Client: Which surface of the target does this binder cover?

Consultant: The target is UPF0178 protein CC_1215 from Caulobacter vibrioides. The binder, an 89-residue miniprotein, covers a strand, the loops on either side of it and part of a nearby helix. All structures and binding outcomes here come from computation, not from experiment.

Client: The target sequence is: MVATLFIDADACPVKDEAYKVAARHGYKTFVVSNSWIRVPATPVIEQIVVDAGPDVADDWIAERCGPGDVVVTNDIPLADRVLKAGGAAVAPNGRVFSHDMIGSALASRSIGEHLRSMGEVTKGPAAFANADRSRFLQALDQLVVKAKRAAPR

The starting binder, our first template, is: MARRLRLRLDDLEYEITYDDGIVTVSNGDEPVDLTVDEFFSFLVDIARKHRIKSPADFIYDVMSRMERELGLRDFRLRKEKGAVIVTFR

Predicted starting complex, target first:
Amino acid sequence: MVATLFIDADACPVKDEAYKVAARHGYKTFVVSNSWIRVPATPVIEQIVVDAGPDVADDWIAERCGPGDVVVTNDIPLADRVLKAGGAAVAPNGRVFSHDMIGSALASRSIGEHLRSMGEVTKGPAAFANADRSRFLQALDQLVVKAKRAAPR
Amino acid sequence: MARRLRLRLDDLEYEITYDDGIVTVSNGDEPVDLTVDEFFSFLVDIARKHRIKSPADFIYDVMSRMERELGLRDFRLRKEKGAVIVTFR
Repeated sequence: MVATLFIDADACPVKDEAYKVAARHGYKTFVVSNSWIRVPATPVIEQIVVDAGPDVADDWIAERCGPGDVVVTNDIPLADRVLKAGGAAVAPNGRVFSHDMIGSALASRSIGEHLRSMGEVTKGPAAFANADRSRFLQALDQLVVKAKRAAPR
Repeated sequence: MARRLRLRLDDLEYEITYDDGIVTVSNGDEPVDLTVDEFFSFLVDIARKHRIKSPADFIYDVMSRMERELGLRDFRLRKEKGAVIVTFR
């Protein structure tokens, strides 16, 4: 069983950092998106172009993720599914998902969706900074080390 | 003898040729030269613009024809339901 890094690539600014960590640890990488994203020319990194739809990329990832695997995503419902499947999830800003944090995050997202449906527009995420890249690199590396201990040999 | 691929969407017909990393696209007007990456982005854009139900199937079909009929070798494609898997060379 090959340890796998899945990148939910919609608006992911840290793909290069993720590639470096995956290469260091011998992880296969899937870059999953409904748009075209150039990835490095190597057999261990593949782009997965999925059909458009609210859950298509999430389903593709969650159906294939298990213990030893790591997912990079901002999508809280996907992170929840990944944790339930025994995998690990981290956001591009370096925030590692846990079951407790997901419960709180899902409640907050529902409030934001309700406000948007009432015509209010919340601001987008804060600009992504170099400190976020460093935090992500460190978090992902530590998470992969931990995930390797959980993976079958 | 240049080989050509014709792609018809609604009332538009595109004529596509490929040579040494450059994809040339024409619809009867001035041809436009694209890199392979730009051509992939073009396919995503026109699939969205024409509301194609499965962009993955569309991209797979067009790029498979590019490989077979025009000799494009930049990547390898595999198809799954609702997805196309791309490995770059």

How do they fit together?

Consultant: The binder's last strand pairs with the target's strand through backbone hydrogen bonds to Q47 and V49. Its first helix faces the target loop carrying W36 and R38, while the start of its second helix meets target D51. Each candidate is compared with the template, meaning the best design so far.

Client: The first candidate is F88W. Binder F88, on the last strand, rests against target W36, R38, V39 and A41. What is the expected effect?

Consultant: It is expected to enhance binding greatly, so it becomes the template. W88 touches only target W36 and A41, while binder D37 gains a backbone hydrogen bond to W36. The broader ring may fit this loop better, though the contacts alone don't explain so large a gain.

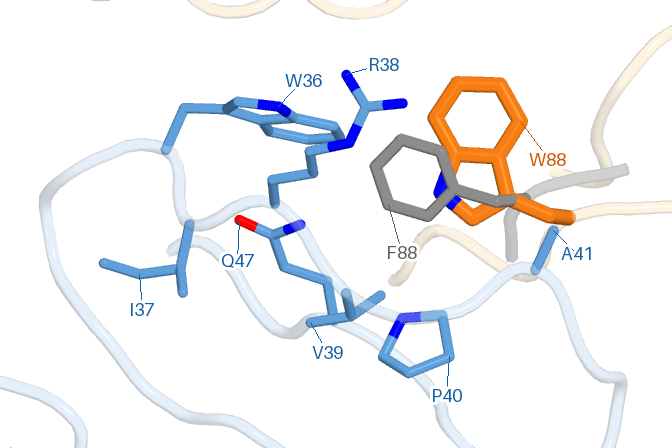
F88W beside target W36, R38, V39 and A41, with the old side chain gray, the new one orange and target residues blue. Throughout, dashed lines are the polar contacts of just the one model drawn; the discussion ignores those that don't recur across predictions.

Client: Binder G82, in a loop, makes a backbone hydrogen bond with target D51. Does the binder attach better after G82R?

Consultant: Yes, it is predicted to attach better, and the swap is kept. R82 preserves that bond and lies against target D51 and V56, probably covering surface that glycine leaves bare.

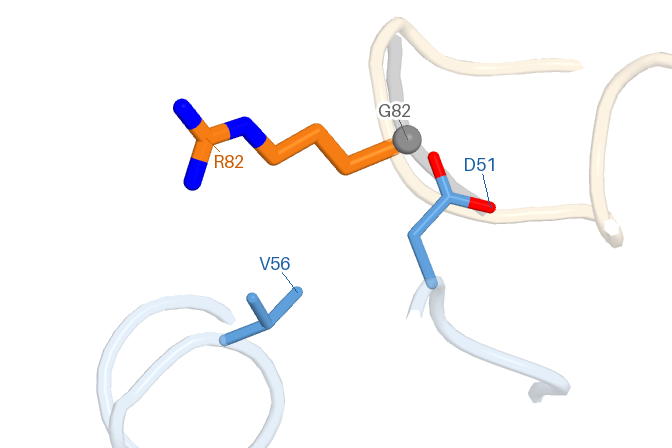
G82R with target D51 and V56.

Client: Binder A83, on the last strand, touches target V50. Does A83L reduce affinity?

Consultant: Yes, predicted affinity falls sharply, and the template stays. The complex cannot be modelled with confidence, so new contacts are unknown. Leucine may be too bulky where the strands meet.

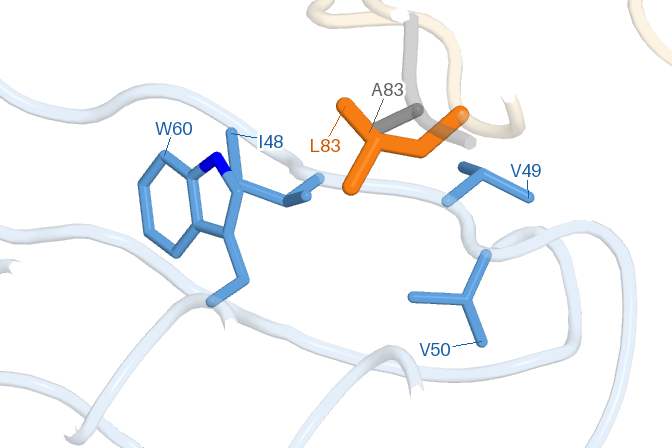
A83L with target I48, V49, V50 and W60.

Client: Binder R3, in a loop, has no lasting contact with the target. How would you describe the impact of R3K?

Consultant: Negligible, most likely, going by the prediction, so it is not kept. Lysine retains the charge and also stays clear of the target.

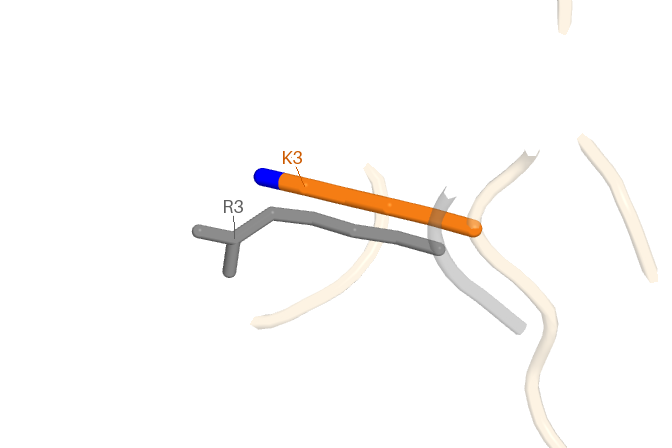
R3K, with no target residue near enough to draw.

Client: Evaluate D37Y, R48L and I59Y together. In the binder's first helix, D37 hydrogen-bonds to target W36 and forms a salt bridge with R38, while R48 grazes target N34 and S35. Binder I59, in the second helix, brushes target V49.

Consultant: Predicted affinity decreases greatly, and all are dropped. Y37 only leans on target R38, L48 makes no stable contact, and Y59 meets target W36 and V49. Binder S41 loses target W36, and binder S54 its hydrogen bond to D51. The added rings may crowd the interface, but no single swap can be blamed.

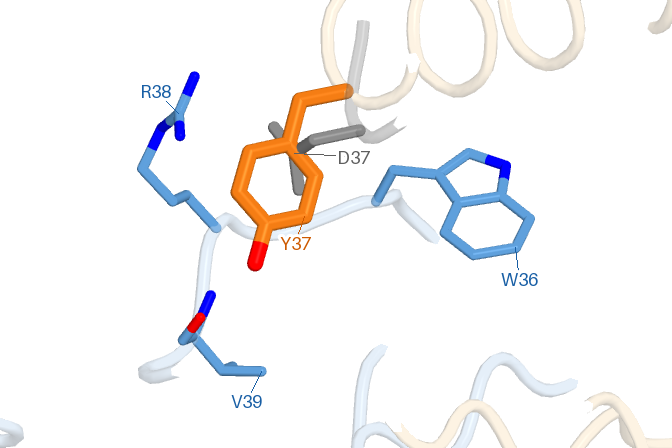
D37Y with target W36, R38 and V39.

Client: Binder S54, in the loop before the second helix, hydrogen-bonds to target D51. Does S54V impair binding?

Consultant: Yes, modelled binding is severely impaired, so serine stays. Valine has no hydroxyl and makes no lasting target contact, which suggests that the hydrogen bond to this aspartate matters.

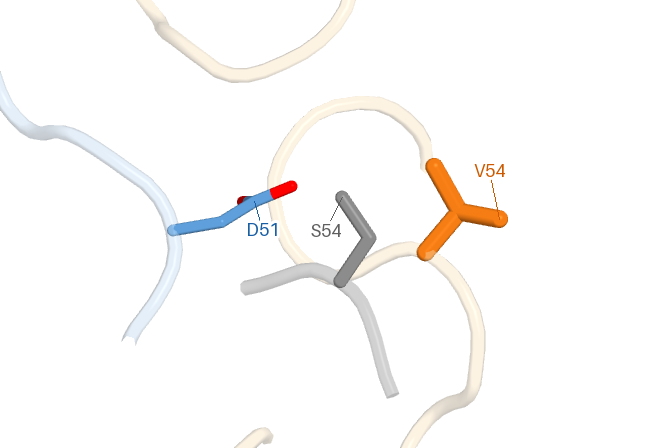
S54V with target D51.

Client: Binder P55 starts the second helix and rests on target D51. What should P55Q do?

Consultant: It is expected to enhance binding, and it joins the template. Q55 hydrogen-bonds to the backbone of target N34 and V50, and its own backbone bonds to D51. Proline has neither a backbone NH nor a polar side chain, so these new bonds plausibly explain the gain.

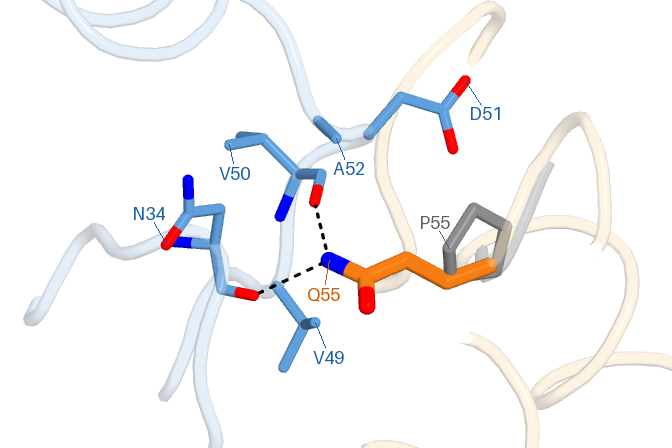
P55Q with target N34, V50 and D51.

Client: Binder R4 is a loop residue without a stable target contact. Does the binder attach better after R4P?

Consultant: No, about as before in the prediction, and the template is unchanged. Proline makes no stable contact either, and this loop seems to tolerate its rigidity.

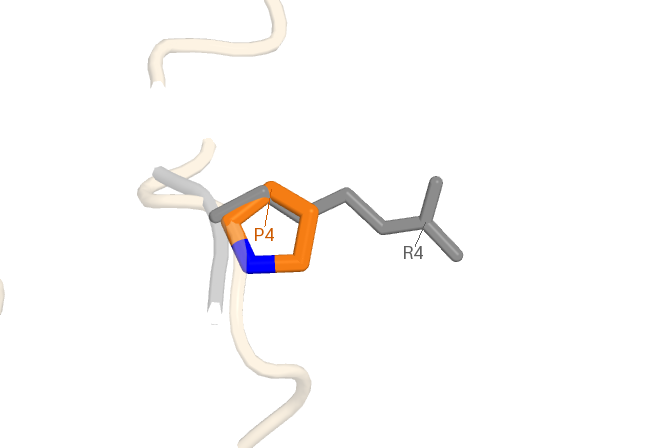
R4P, with no target residue close enough to show.

Client: Binder D37 now bonds to target W36 through backbone and side chain, touches W36 and R38, and forms a salt bridge with R38. Does D37S reduce affinity?

Consultant: No, predicted affinity seems steady, and the template stays. Serine keeps the hydrogen bonding to target W36 but gives up the packing and the salt bridge. That charge pair appears dispensable, perhaps because water competes for it.

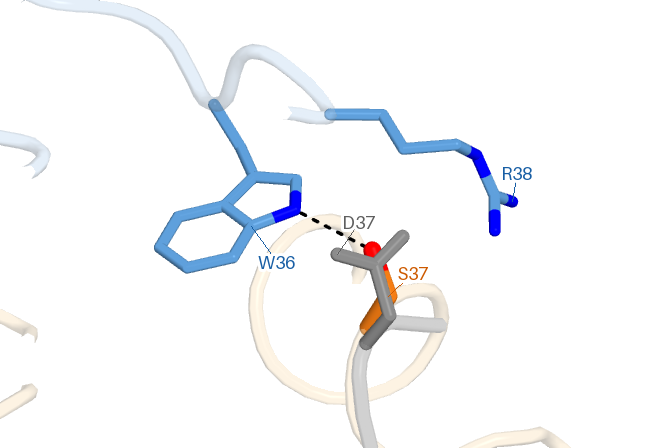
D37S with target W36 and R38.

Client: Binder F40, in the first helix, lies against target W36. What is the impact of F40L?

Consultant: Negative, most likely, by the prediction, so it is dropped. Leucine still touches target W36, but binder D37 no longer packs against R38. A shorter, branched side chain may fit the tryptophan less well.

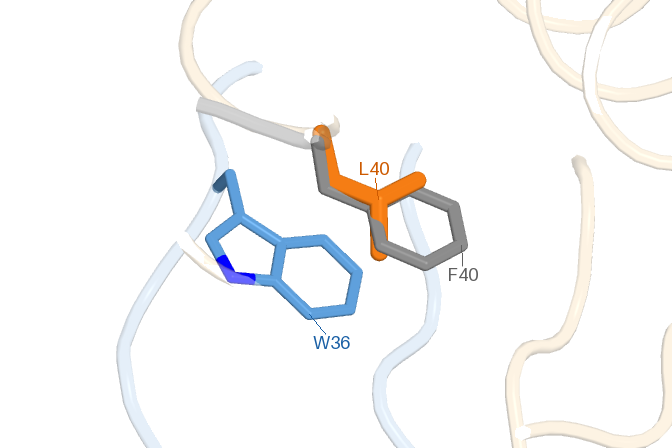
F40L with target W36.

Client: Evaluate D37H, A56M and R82H together. Binder D37 holds target W36 and R38. Binder A56, in the second helix, bonds to target D51 through its backbone, as does R82, which also touches D51 and V56.

Consultant: Computed affinity decreases greatly, and none is kept. H37 only skims target R38 and V39. M56 trades its bond for packing on target V50 and D51, while H82 keeps its backbone bond and adds another to D51 but leaves V56. Binder S41, S54 and Q55 lose their links to target W36, D51 and N34 respectively. Disruption around D51 is a plausible cause, though the swaps cannot be separated.

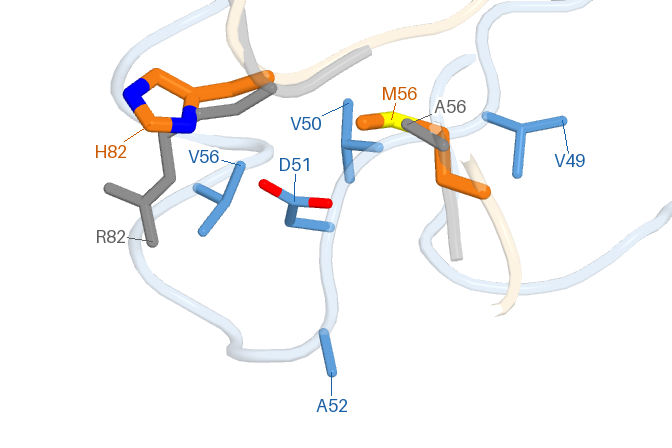
R82H and A56M with target V50, D51 and V56.

Client: Binder E80, on the fifth strand, hydrogen-bonds to target W60 and forms a salt bridge with R64. Does E80M impair binding?

Consultant: Yes, predicted binding is impaired, so glutamate stays. Methionine hardly reaches either residue. Binder Q55 gains packing on target D51, and binder A83 on W60, but that apparently cannot replace the carboxylate's polar contacts.

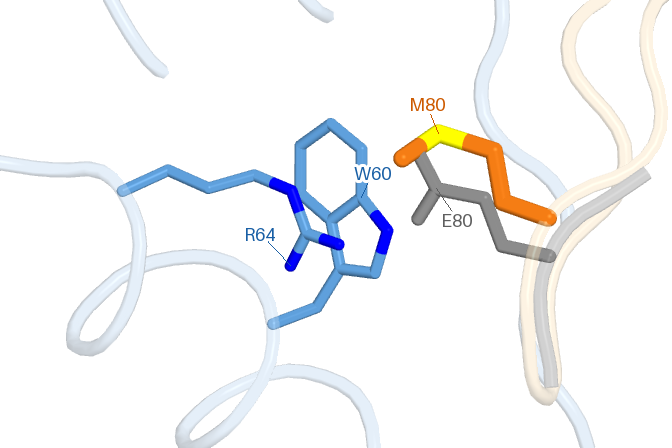
E80M with target W60 and R64.

Client: What is expected from D37Q, F40I and Q55N together? Binder D37 engages target W36 and R38, F40 touches W36, and Q55 bonds to target N34, V50 and D51.

Consultant: They are expected to diminish binding greatly, and the template stays. Q37 retains contact with target W36 and R38 and bonds to the V39 backbone. I40 still touches target W36, and binder I59 gains V49. The shorter N55 keeps target N34 and D51 but misses V50. That lost bond and the branching at binder position 40 may contribute, but neither is isolated.

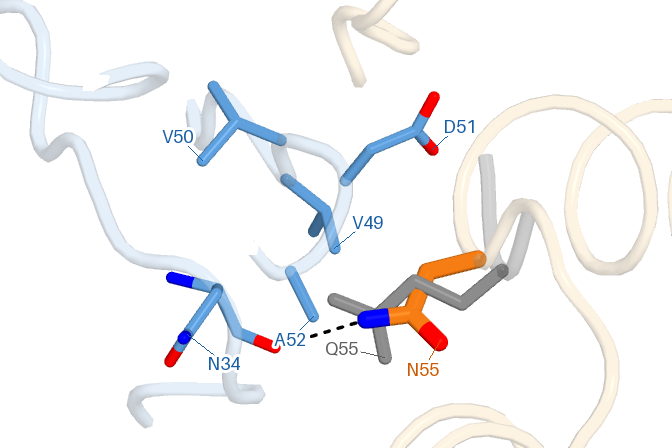
Q55N with target N34, V50 and D51.

Client: Take D37E, Q55M and I85Q together. Binder D37 and Q55 have those same contacts, and I85, on the last strand, rests on target E46 and I48. Does the binder attach better?

Consultant: No, it is predicted to attach far less well, so these are dropped. E37 only grazes target W36, and M55 keeps just its backbone bond to D51. Q85 retains its packing and adds a hydrogen bond to target E46, but binder R78 loses its salt bridge there, and binder S41 loses W36. The combined loss of polar contacts may be responsible.

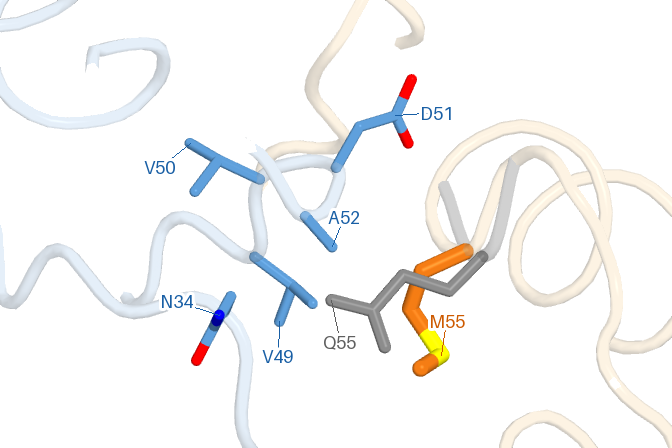
Q55M with target N34, V50 and D51.

Client: Do D37N, F40M and T87R together reduce affinity? Binder D37 engages target W36 and R38, F40 touches W36, and T87, on the last strand, touches and hydrogen-bonds to target E46.

Consultant: No, predicted affinity seems to increase, and all three enter the template. N37 hydrogen-bonds to target W36 and touches R38, M40 lies against W36, and R87 touches P43 and forms a salt bridge with E46. Binder F75 gains contact with target W36 as binder S41 and W88 lose it. The new charge pair and repacking around the tryptophan could both help, but the credit belongs to the set.

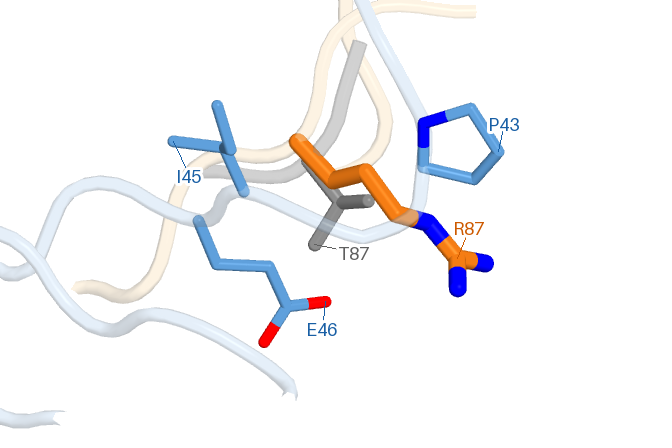
T87R with target P43, I45 and E46.

Client: Binder T17, on the second strand, has no lasting target contact. What is the impact of T17S?

Consultant: Negligible, most likely, according to the model, and it is not kept. Serine also stays off the target. Binder F75 loses its contact with target W36, at no evident cost.

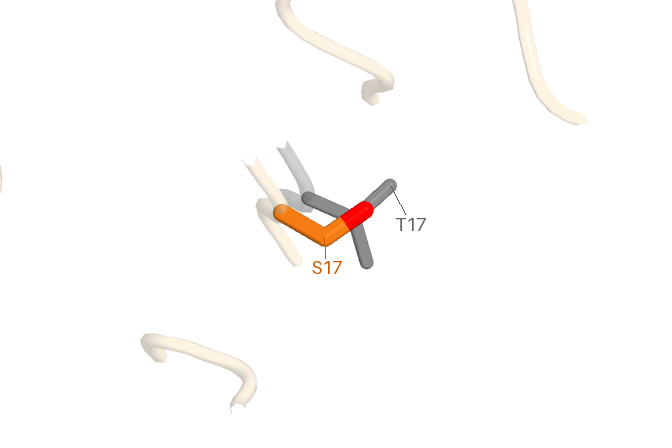
T17S, with no target residue within drawing range.

Client: Evaluate M40Y, A83F and V84F together. Binder M40 touches target W36, A83 touches V50, and V84, on the last strand, pairs with the V49 backbone.

Consultant: Predicted affinity decreases greatly, so the template stays. Y40 bonds to the target N34 backbone and touches S35, W36 and V49. F83 meets target I48, V50 and W60, and F84 keeps its pairing while touching W36 and V49. More packing appears elsewhere, yet binder Q55 loses its bonds to target N34 and V50, and binder N37 loses R38. The rings may displace those contacts; A83L also suggests limited room, though no swap is isolated here.

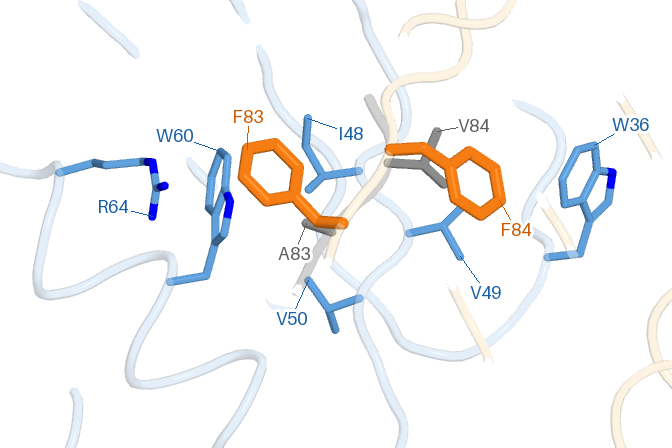
A83F and V84F with target W36, I48, V49, V50 and W60.

Client: Binder A56 bonds to target D51 through its backbone. Does A56L impair binding?

Consultant: Yes, modelled binding is severely impaired, and alanine stays. L56 touches target V49 but loses the D51 bond. Binder V44 and I59 gain target W36, and binder W88 gains T42, while binder N37, S54 and Q55 lose hydrogen bonds to target W36, D51 and N34 respectively. The extra bulk probably shifts the binder, consistent with the bond lost by M56 earlier.

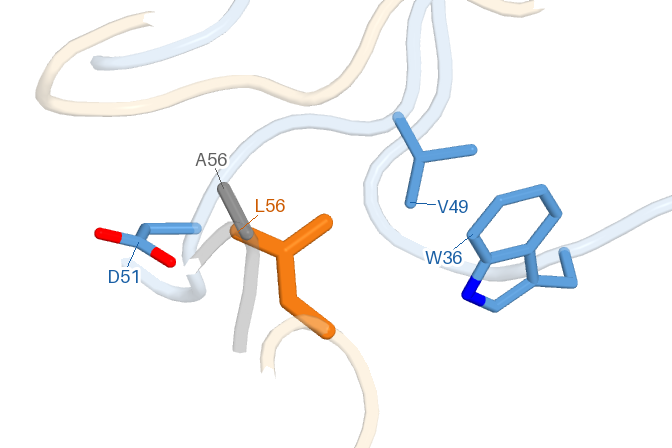
A56L with target W36, V49 and D51.

Client: Which design is best overall?

Consultant: The template carrying F88W, G82R, P55Q, D37N, F40M and T87R. It is predicted to bind far better than the start, with a confidently modelled interface.

Its sequence is: MARRLRLRLDDLEYEITYDDGIVTVSNGDEPVDLTVNEFMSFLVDIARKHRIKSQADFIYDVMSRMERELGLRDFRLRKEKRAVIVRWR

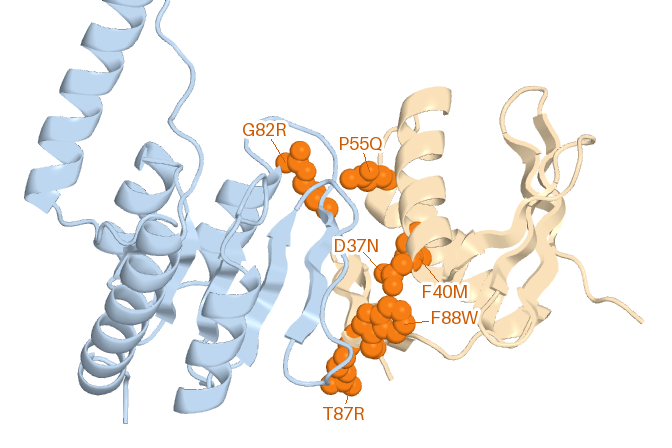
The whole final complex, with the target pale blue, the binder pale orange and side chains that differ from the start as orange spheres.

Client: What does this target want from a binder?

Consultant: The predictions favor strand pairing through binder positions 82 to 86, with a small alanine at 83. Around target D51, they favor a hydroxyl at binder position 54, glutamine at 55 to reach the target backbone, alanine at 56 and arginine at 82. Binder E80 suits target W60 and R64, while binder R78 and R87 complement target E46.

Along the target's W36 loop, they favor tryptophan at binder position 88, phenylalanine or methionine at 40, and a compact polar residue at 37, where charge seems optional. Support for N37, M40 and R87 comes only from their combination.

They argue against bulk at binder positions 56 and 83, leucine at 40, and nonpolar replacements at 54 and 80. Extra packing is generally a poor trade when it costs the hydrogen bonds around target D51.